Designing a minibinder for a probable dihydroxyacetone kinase regulator

The target is a probable dihydroxyacetone kinase regulator from Eubacteriales.

Target sequence: MNKQPEITAKTREAFATSFCTLYAQKSIDKITVKEITALAGYNRSTFYQYFDDIYDLLDYVEDSLLALMKKSWEVESGALFTPDLDLLRAFFADNEIFLRAVLGDFGSVHFIARLQEELPLSGLQNTFPAAEHLMPYLIEFHLSTSLALFRVWLRRGKDLPADKLLTLIHACYTGGSAAFLRSCR

Starting binder: MSSSSSLRRIAKTMMRDYRELFAAAEEDDDDDDDDDGRELRRLIIFFAFLEFFVFILFFGMTYPPDEVDAVLDEFRAFFREMNERERRR

Backbone model:
Amino acid sequence: MNKQPEITAKTREAFATSFCTLYAQKSIDKITVKEITALAGYNRSTFYQYFDDIYDLLDYVEDSLLALMKKSWEVESGALFTPDLDLLRAFFADNEIFLRAVLGDFGSVHFIARLQEELPLSGLQNTFPAAEHLMPYLIEFHLSTSLALFRVWLRRGKDLPADKLLTLIHACYTGGSAAFLRSCR
Amino acid sequence: MSSSSSLRRIAKTMMRDYRELFAAAEEDDDDDDDDDGRELRRLIIFFAFLEFFVFILFFGMTYPPDEVDAVLDEFRAFFREMNERERRR
């Protein structure tokens, strides 16, 4: 007797979708297995067949997203970074509900830390020999500060046009805040 | 007429600024075989990629898909250009 792979994946996805719907709105400490199973349409015993607890479900969601992001980062041999932007766009469109949760107010600190630690920077081991030990700091700086500015913008009720926020983020990374302030006159 | 063009305008600014950083790194290189100079040019391409990745990840959900697609086409052409310039010696 064999379980069908389609049924198993559908069940995991239903739990992941239900979890991420809740996680976008509240801390993981306030989410219960009962809420997840009620929303997903399964019982608690089914949940525990797939996941040890809610943190195991979070790991599953983040692992799945990171695996897909890693595919978009792979480059052809001999080219430094020819990212698969079509794959990245499709990834974003197909996973919006999960991305809104793990990049939202309650999930983003944990997920950004995993992005830095686990995204394989394929081909980087020999690409940046002098900068290799700095790369974790530089990647953390880019991801965490961009997210922080984005979250401030959301919290303030989007009180700037989105292109002004993007201009600010870009200026801070290429020239720093002092350079941006000089351009304001 | 035209709040619809603002996403493309900032994307063009990002690409222009990284082209300028790359060109400055090319001009400061006294020795074309210098590993430090080559590493700097490669770092510029990597940070351009990281910023464009952040751009798509955080702001792709905010804009209509056809606007995002047009910008992705421009980013793809940009990275093709930058990798070609880095590869030439």

All structures and outcomes here come from computed predictions of the interface, not from measurements.

Q: The binder's N83, on helix 3, hydrogen-bonds to the backbone of target L80 and F81. How would N83→W change engagement with the target?

A: Predicted engagement is about the same. Tryptophan finds no stable contact, so those hydrogen bonds seem dispensable. The starting binder remains the template, the best design so far, on which each variant is built.

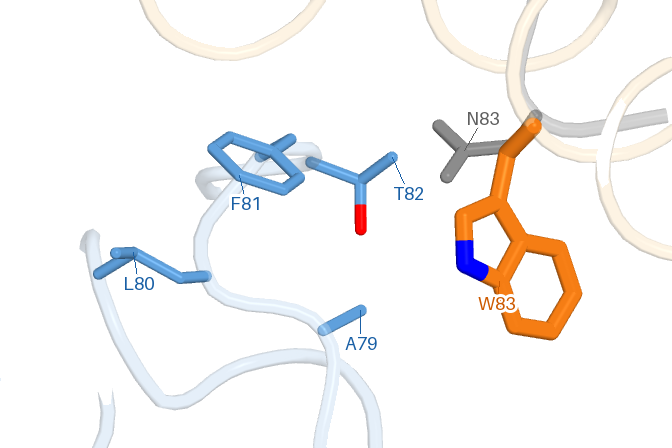
N83→W, with the old side chain gray, the new one orange, and target A79, L80, F81 and T82 blue. Only one of the repeated predictions is pictured each time, with dashes for its possible hydrogen bonds; the discussion ignores those that don't recur across predictions.

Q: On binder helix 2, F47 rests against target L138 and H142. Does F47→L hurt binding?

A: No, modelled binding is essentially unchanged. Leucine keeps target H142 and trades L138 for Y173 and S177, suggesting that a ring is optional here. The swap is not kept.

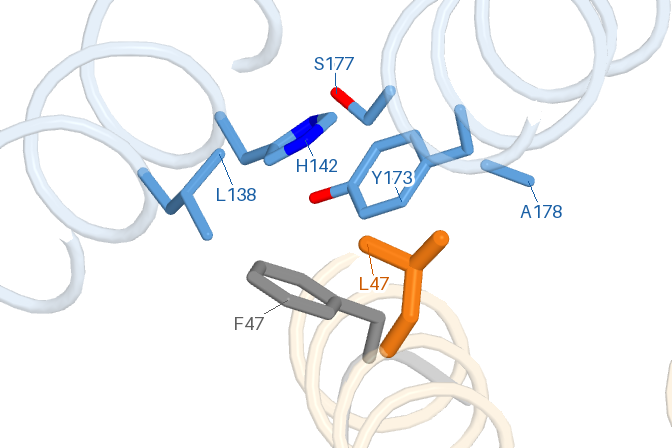
F47→L beside target L138, H142, Y173 and S177.

Q: Binder R76 touches target L85 and forms a salt bridge with D86. Does R76→E, together with F47→Q and N83→T at the two sites just visited, leave binding better or worse?

A: Neither; predicted binding looks about equal, and the template stays. Q47 hydrogen-bonds to target H142 and the Y173 backbone, T83 touches target L80, and E76 loses the salt bridge. Gains may offset losses.

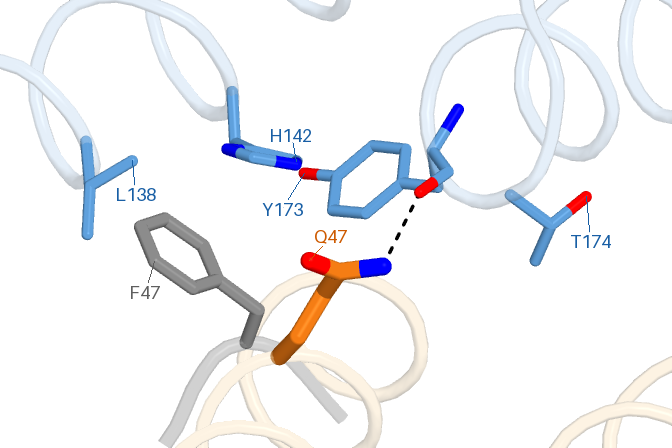
F47→Q among target L138, H142, Y173 and T174.

Q: Binder F58, late in helix 2, contacts target L103, S146 and L147. Is F58→A tolerated without loss of affinity?

A: Yes, computed affinity holds, though the template keeps F58. Alanine touches only target F150, and the contacts don't explain why losing the ring costs so little.

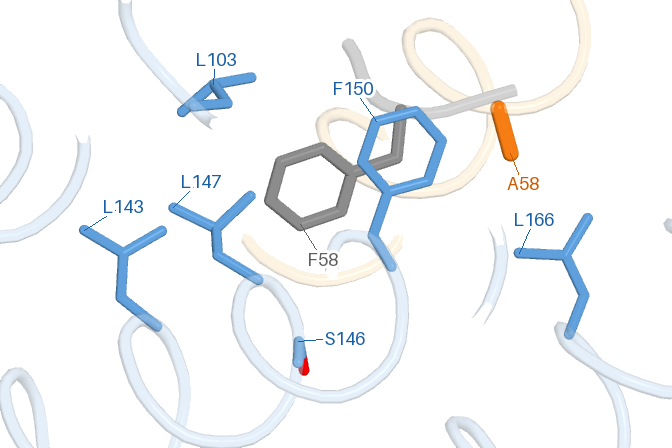
F58→A near target L103, S146, L147 and F150.

Q: On binder helix 1, M14 leans on target H170. How would M14→L change engagement?

A: It leaves predicted engagement unchanged and is not adopted. Leucine meets the same histidine, which apparently accepts either hydrophobic neighbour.

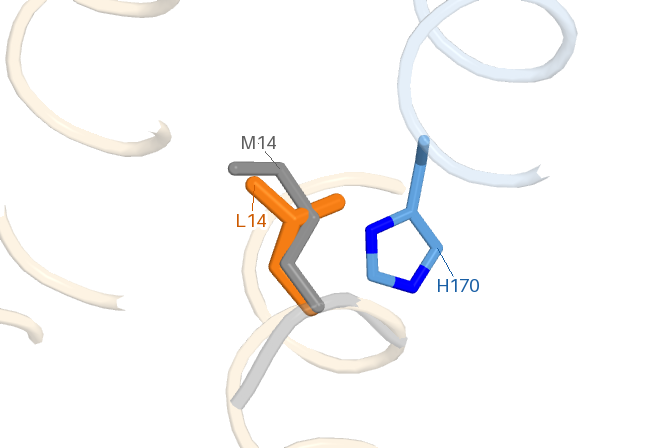
M14→L next to target H170.

Q: Binder F49 touches target W73 and P83, L57 touches target M69, L99 and L103, and L72 touches target L85 and R89. Do F49→E, L57→F and L72→Y together hurt binding?

A: No, modelled binding is much the same, and the template stands. E49 and Y72 only graze the target, while F57 lies against its M69, L88 and F92. That larger ring may compensate, but this variant cannot separate the effects.

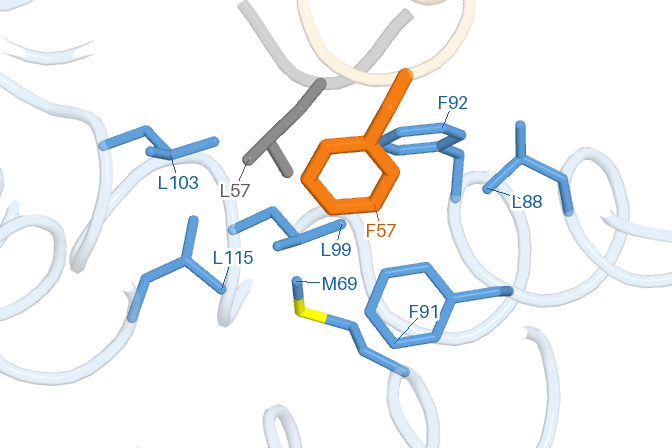
L57→F among target M69, L88, F92, L99 and L103.

Q: Does swapping binder L72→K alone, beside target L85 and R89, leave binding better or worse?

A: Neither, by prediction, so L72 stays. Lysine retains target L85 and forms a salt bridge with D86, but sits near the positive R89. Attraction and repulsion may cancel.

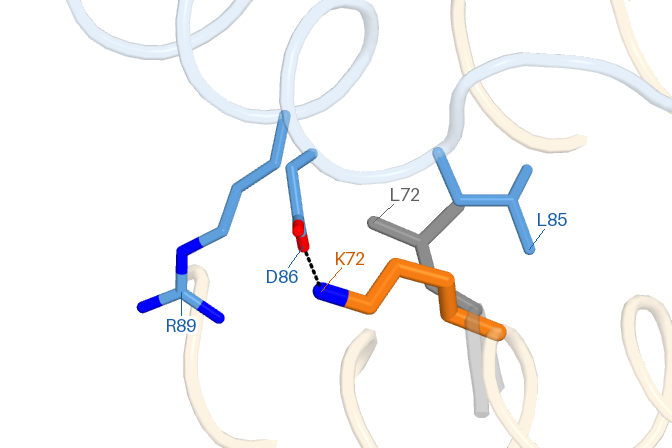
L72→K with target L85, D86 and R89.

Q: Back at binder F58, against target L103, S146 and L147, is F58→W tolerated without loss of affinity?

A: Yes, expected affinity is unchanged, as is the template. Tryptophan contacts target L147 and F150. With alanine also tolerated, size seems to matter little here.

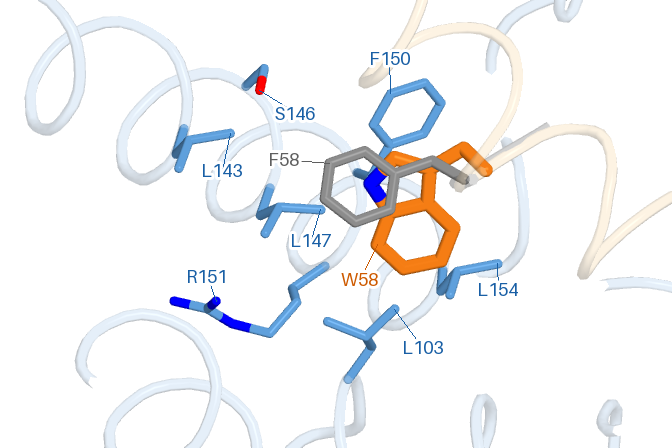
F58→W near target L103, S146, L147 and F150.

Q: Binder R42 contacts target L80, T127 and F128, I45 contacts target L80 and F81, and R76 pairs with target D86. How would R42→H, I45→M and R76→E change engagement?

A: Computed engagement stays level, and none is kept. H42 and M45 touch only target L80, and E76 faces a like charge in target D86. A new salt bridge from binder D73 to target R89 may make up the difference.

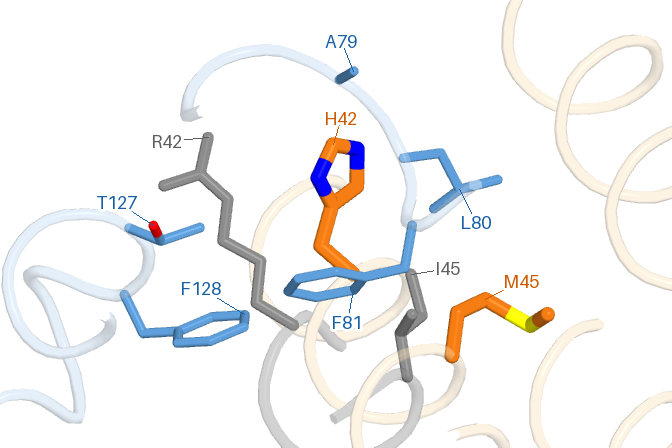
R42→H and I45→M beside target L80, F81, T127 and F128.

Q: Binder Y63, in the loop after helix 2, sits against target A162. Does Y63→F hurt binding?

A: No, it is predicted to help, and this variant becomes the template. Phenylalanine keeps target A162 and adds L166; dropping the hydroxyl probably suits this nonpolar patch. Elsewhere, binder F53 gains target L119 and binder E86 gains target L80, while a few other contacts lapse.

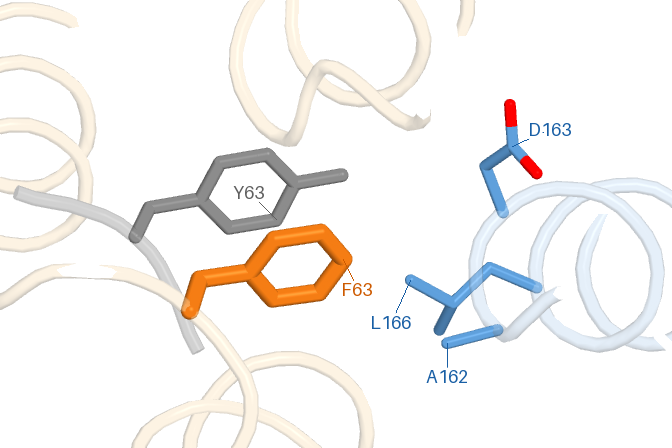
Y63→F with target A162, D163 and L166.

Q: In the new template, binder R76 touches target L85, pairs with D86 and lies near R89. Does R76→E alone leave binding better or worse?

A: Neither; modelled binding is about equal, so R76 remains. Glutamate keeps only the contact with target L85. As the earlier combinations hinted, the salt bridge appears unnecessary.

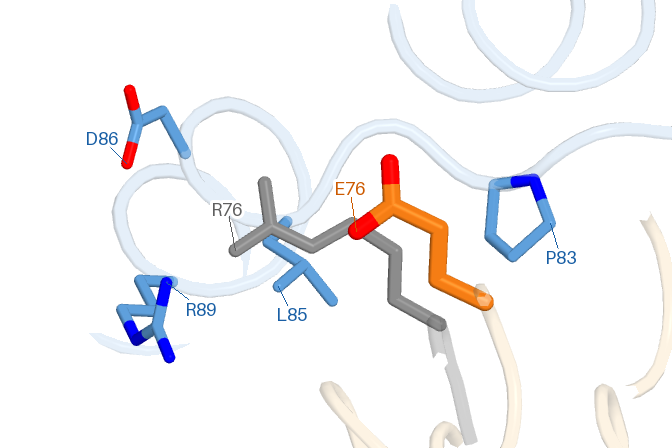
R76→E near target P83, L85, D86 and R89.

Q: Binder I10 contacts target L166 and T167, M14 contacts target H170, and F53 contacts target M69, W73 and L119. Are I10→V, M14→Q and F53→L tolerated without loss of affinity?

A: Yes, and predicted affinity even improves, so all three join the template. V10 touches target D163 and L166, Q14 stays on target H170, and L53 keeps only target L119. Binder L7, V68 and L72 gain contacts too. Smaller side chains at 10 and 53 may let the helices settle better, though no single swap can be credited.

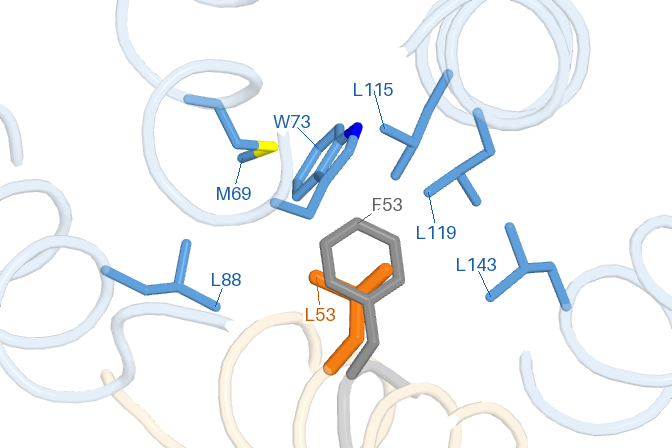
F53→L among target M69, W73, L115 and L119.

Q: Binder L50 meets target I139 and H142, F63 now meets just target A162, and F75 brushes target L85. How would L50→M, F63→Q and F75→Y change engagement?

A: Predicted engagement is unchanged, and the template stays. M50 reaches target L119, I139 and L143, while Q63 and Y75 make only glancing contact. Methionine's reach might balance looser packing at the loop.

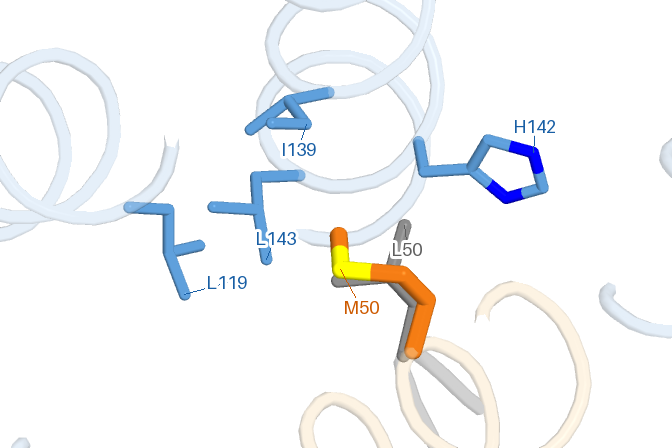
L50→M with target L119, I139, H142 and L143.

Q: Binder E39 lies along target F128 to A130 and hydrogen-bonds to the backbone of A130 and A131. Binder F49 nestles among target W73, F81, P83, L85 and L88, and binder F75 skims target L85. Do E39→M, F49→Y and F75→Y hurt binding?

A: Yes, modelled binding suffers, and the variant is dropped. M39 touches target T127 and F128 but loses the backbone bonds. Y49 keeps its neighbours and adds a hydrogen bond to target W73, while Y75 stays marginal. Losing glutamate's bonds is a plausible cause, though a hydroxyl in the greasy site around 49 could also contribute.

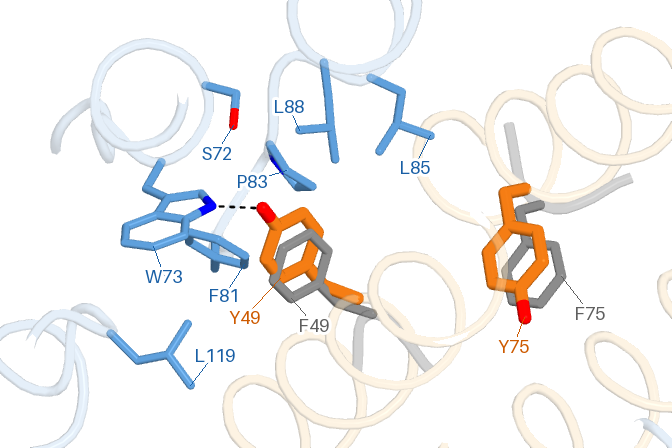
F49→Y and F75→Y near target W73, F81, P83, L85 and L88.

Q: Binder V10 touches target D163 and L166, F49 fills that same site beside target W73, and R76 pairs with target D86. Do V10→A, F49→A and R76→K leave binding better or worse?

A: Worse, by prediction, so the template is retained. A10 hardly reaches the target, and A49 loses target L85 and L88. K76 preserves the salt bridge, making lost hydrophobic packing the likelier cause, though neither alanine is tested alone.

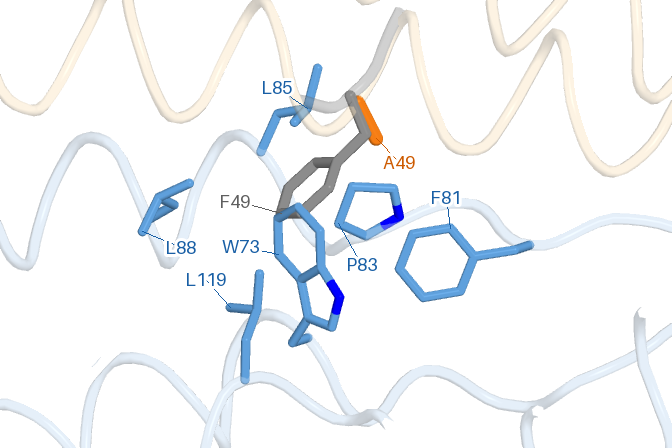
F49→A among target W73, F81, P83, L85 and L88.

The best design overall carries I10→V, M14→Q, F53→L and Y63→F. It is predicted to bind far better than the starting binder, with a confidently modelled interface.

Final binder: MSSSSSLRRVAKTQMRDYRELFAAAEEDDDDDDDDDGRELRRLIIFFAFLEFLVFILFFGMTFPPDEVDAVLDEFRAFFREMNERERRR

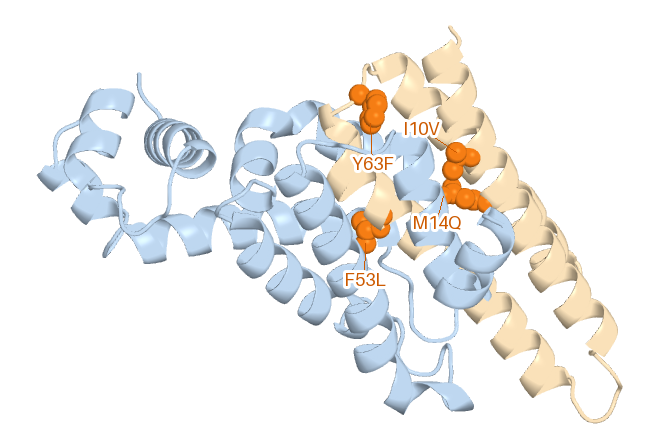
The final complex, with the target pale blue, the binder pale orange and side chains that differ from the start as orange spheres.

For this target, the predictions favor a binder built around a hydrophobic helix 2. Its F46, F49, L50, L57 and F59 cover a largely nonpolar target surface that includes W73, F81, F92, I139 and F150. Polar contacts complete the interface: binder E39 bonds to the target backbone at A130 and A131, and binder D17 and E51 bond to target H170.

The clearest preference is phenylalanine over tyrosine at binder position 63. Valine at 10, glutamine at 14 and leucine at 53 are favored as a set. Positions 47, 58, 72, 76 and 83 accept quite different side chains without predicted gain, and adding or removing a salt bridge to target D86 makes little difference. The predictions argue against shrinking both 10 and 49 to alanine, or giving up E39's hydrogen bonds while adding tyrosines at 49 and 75, though each warning rests on swaps made together.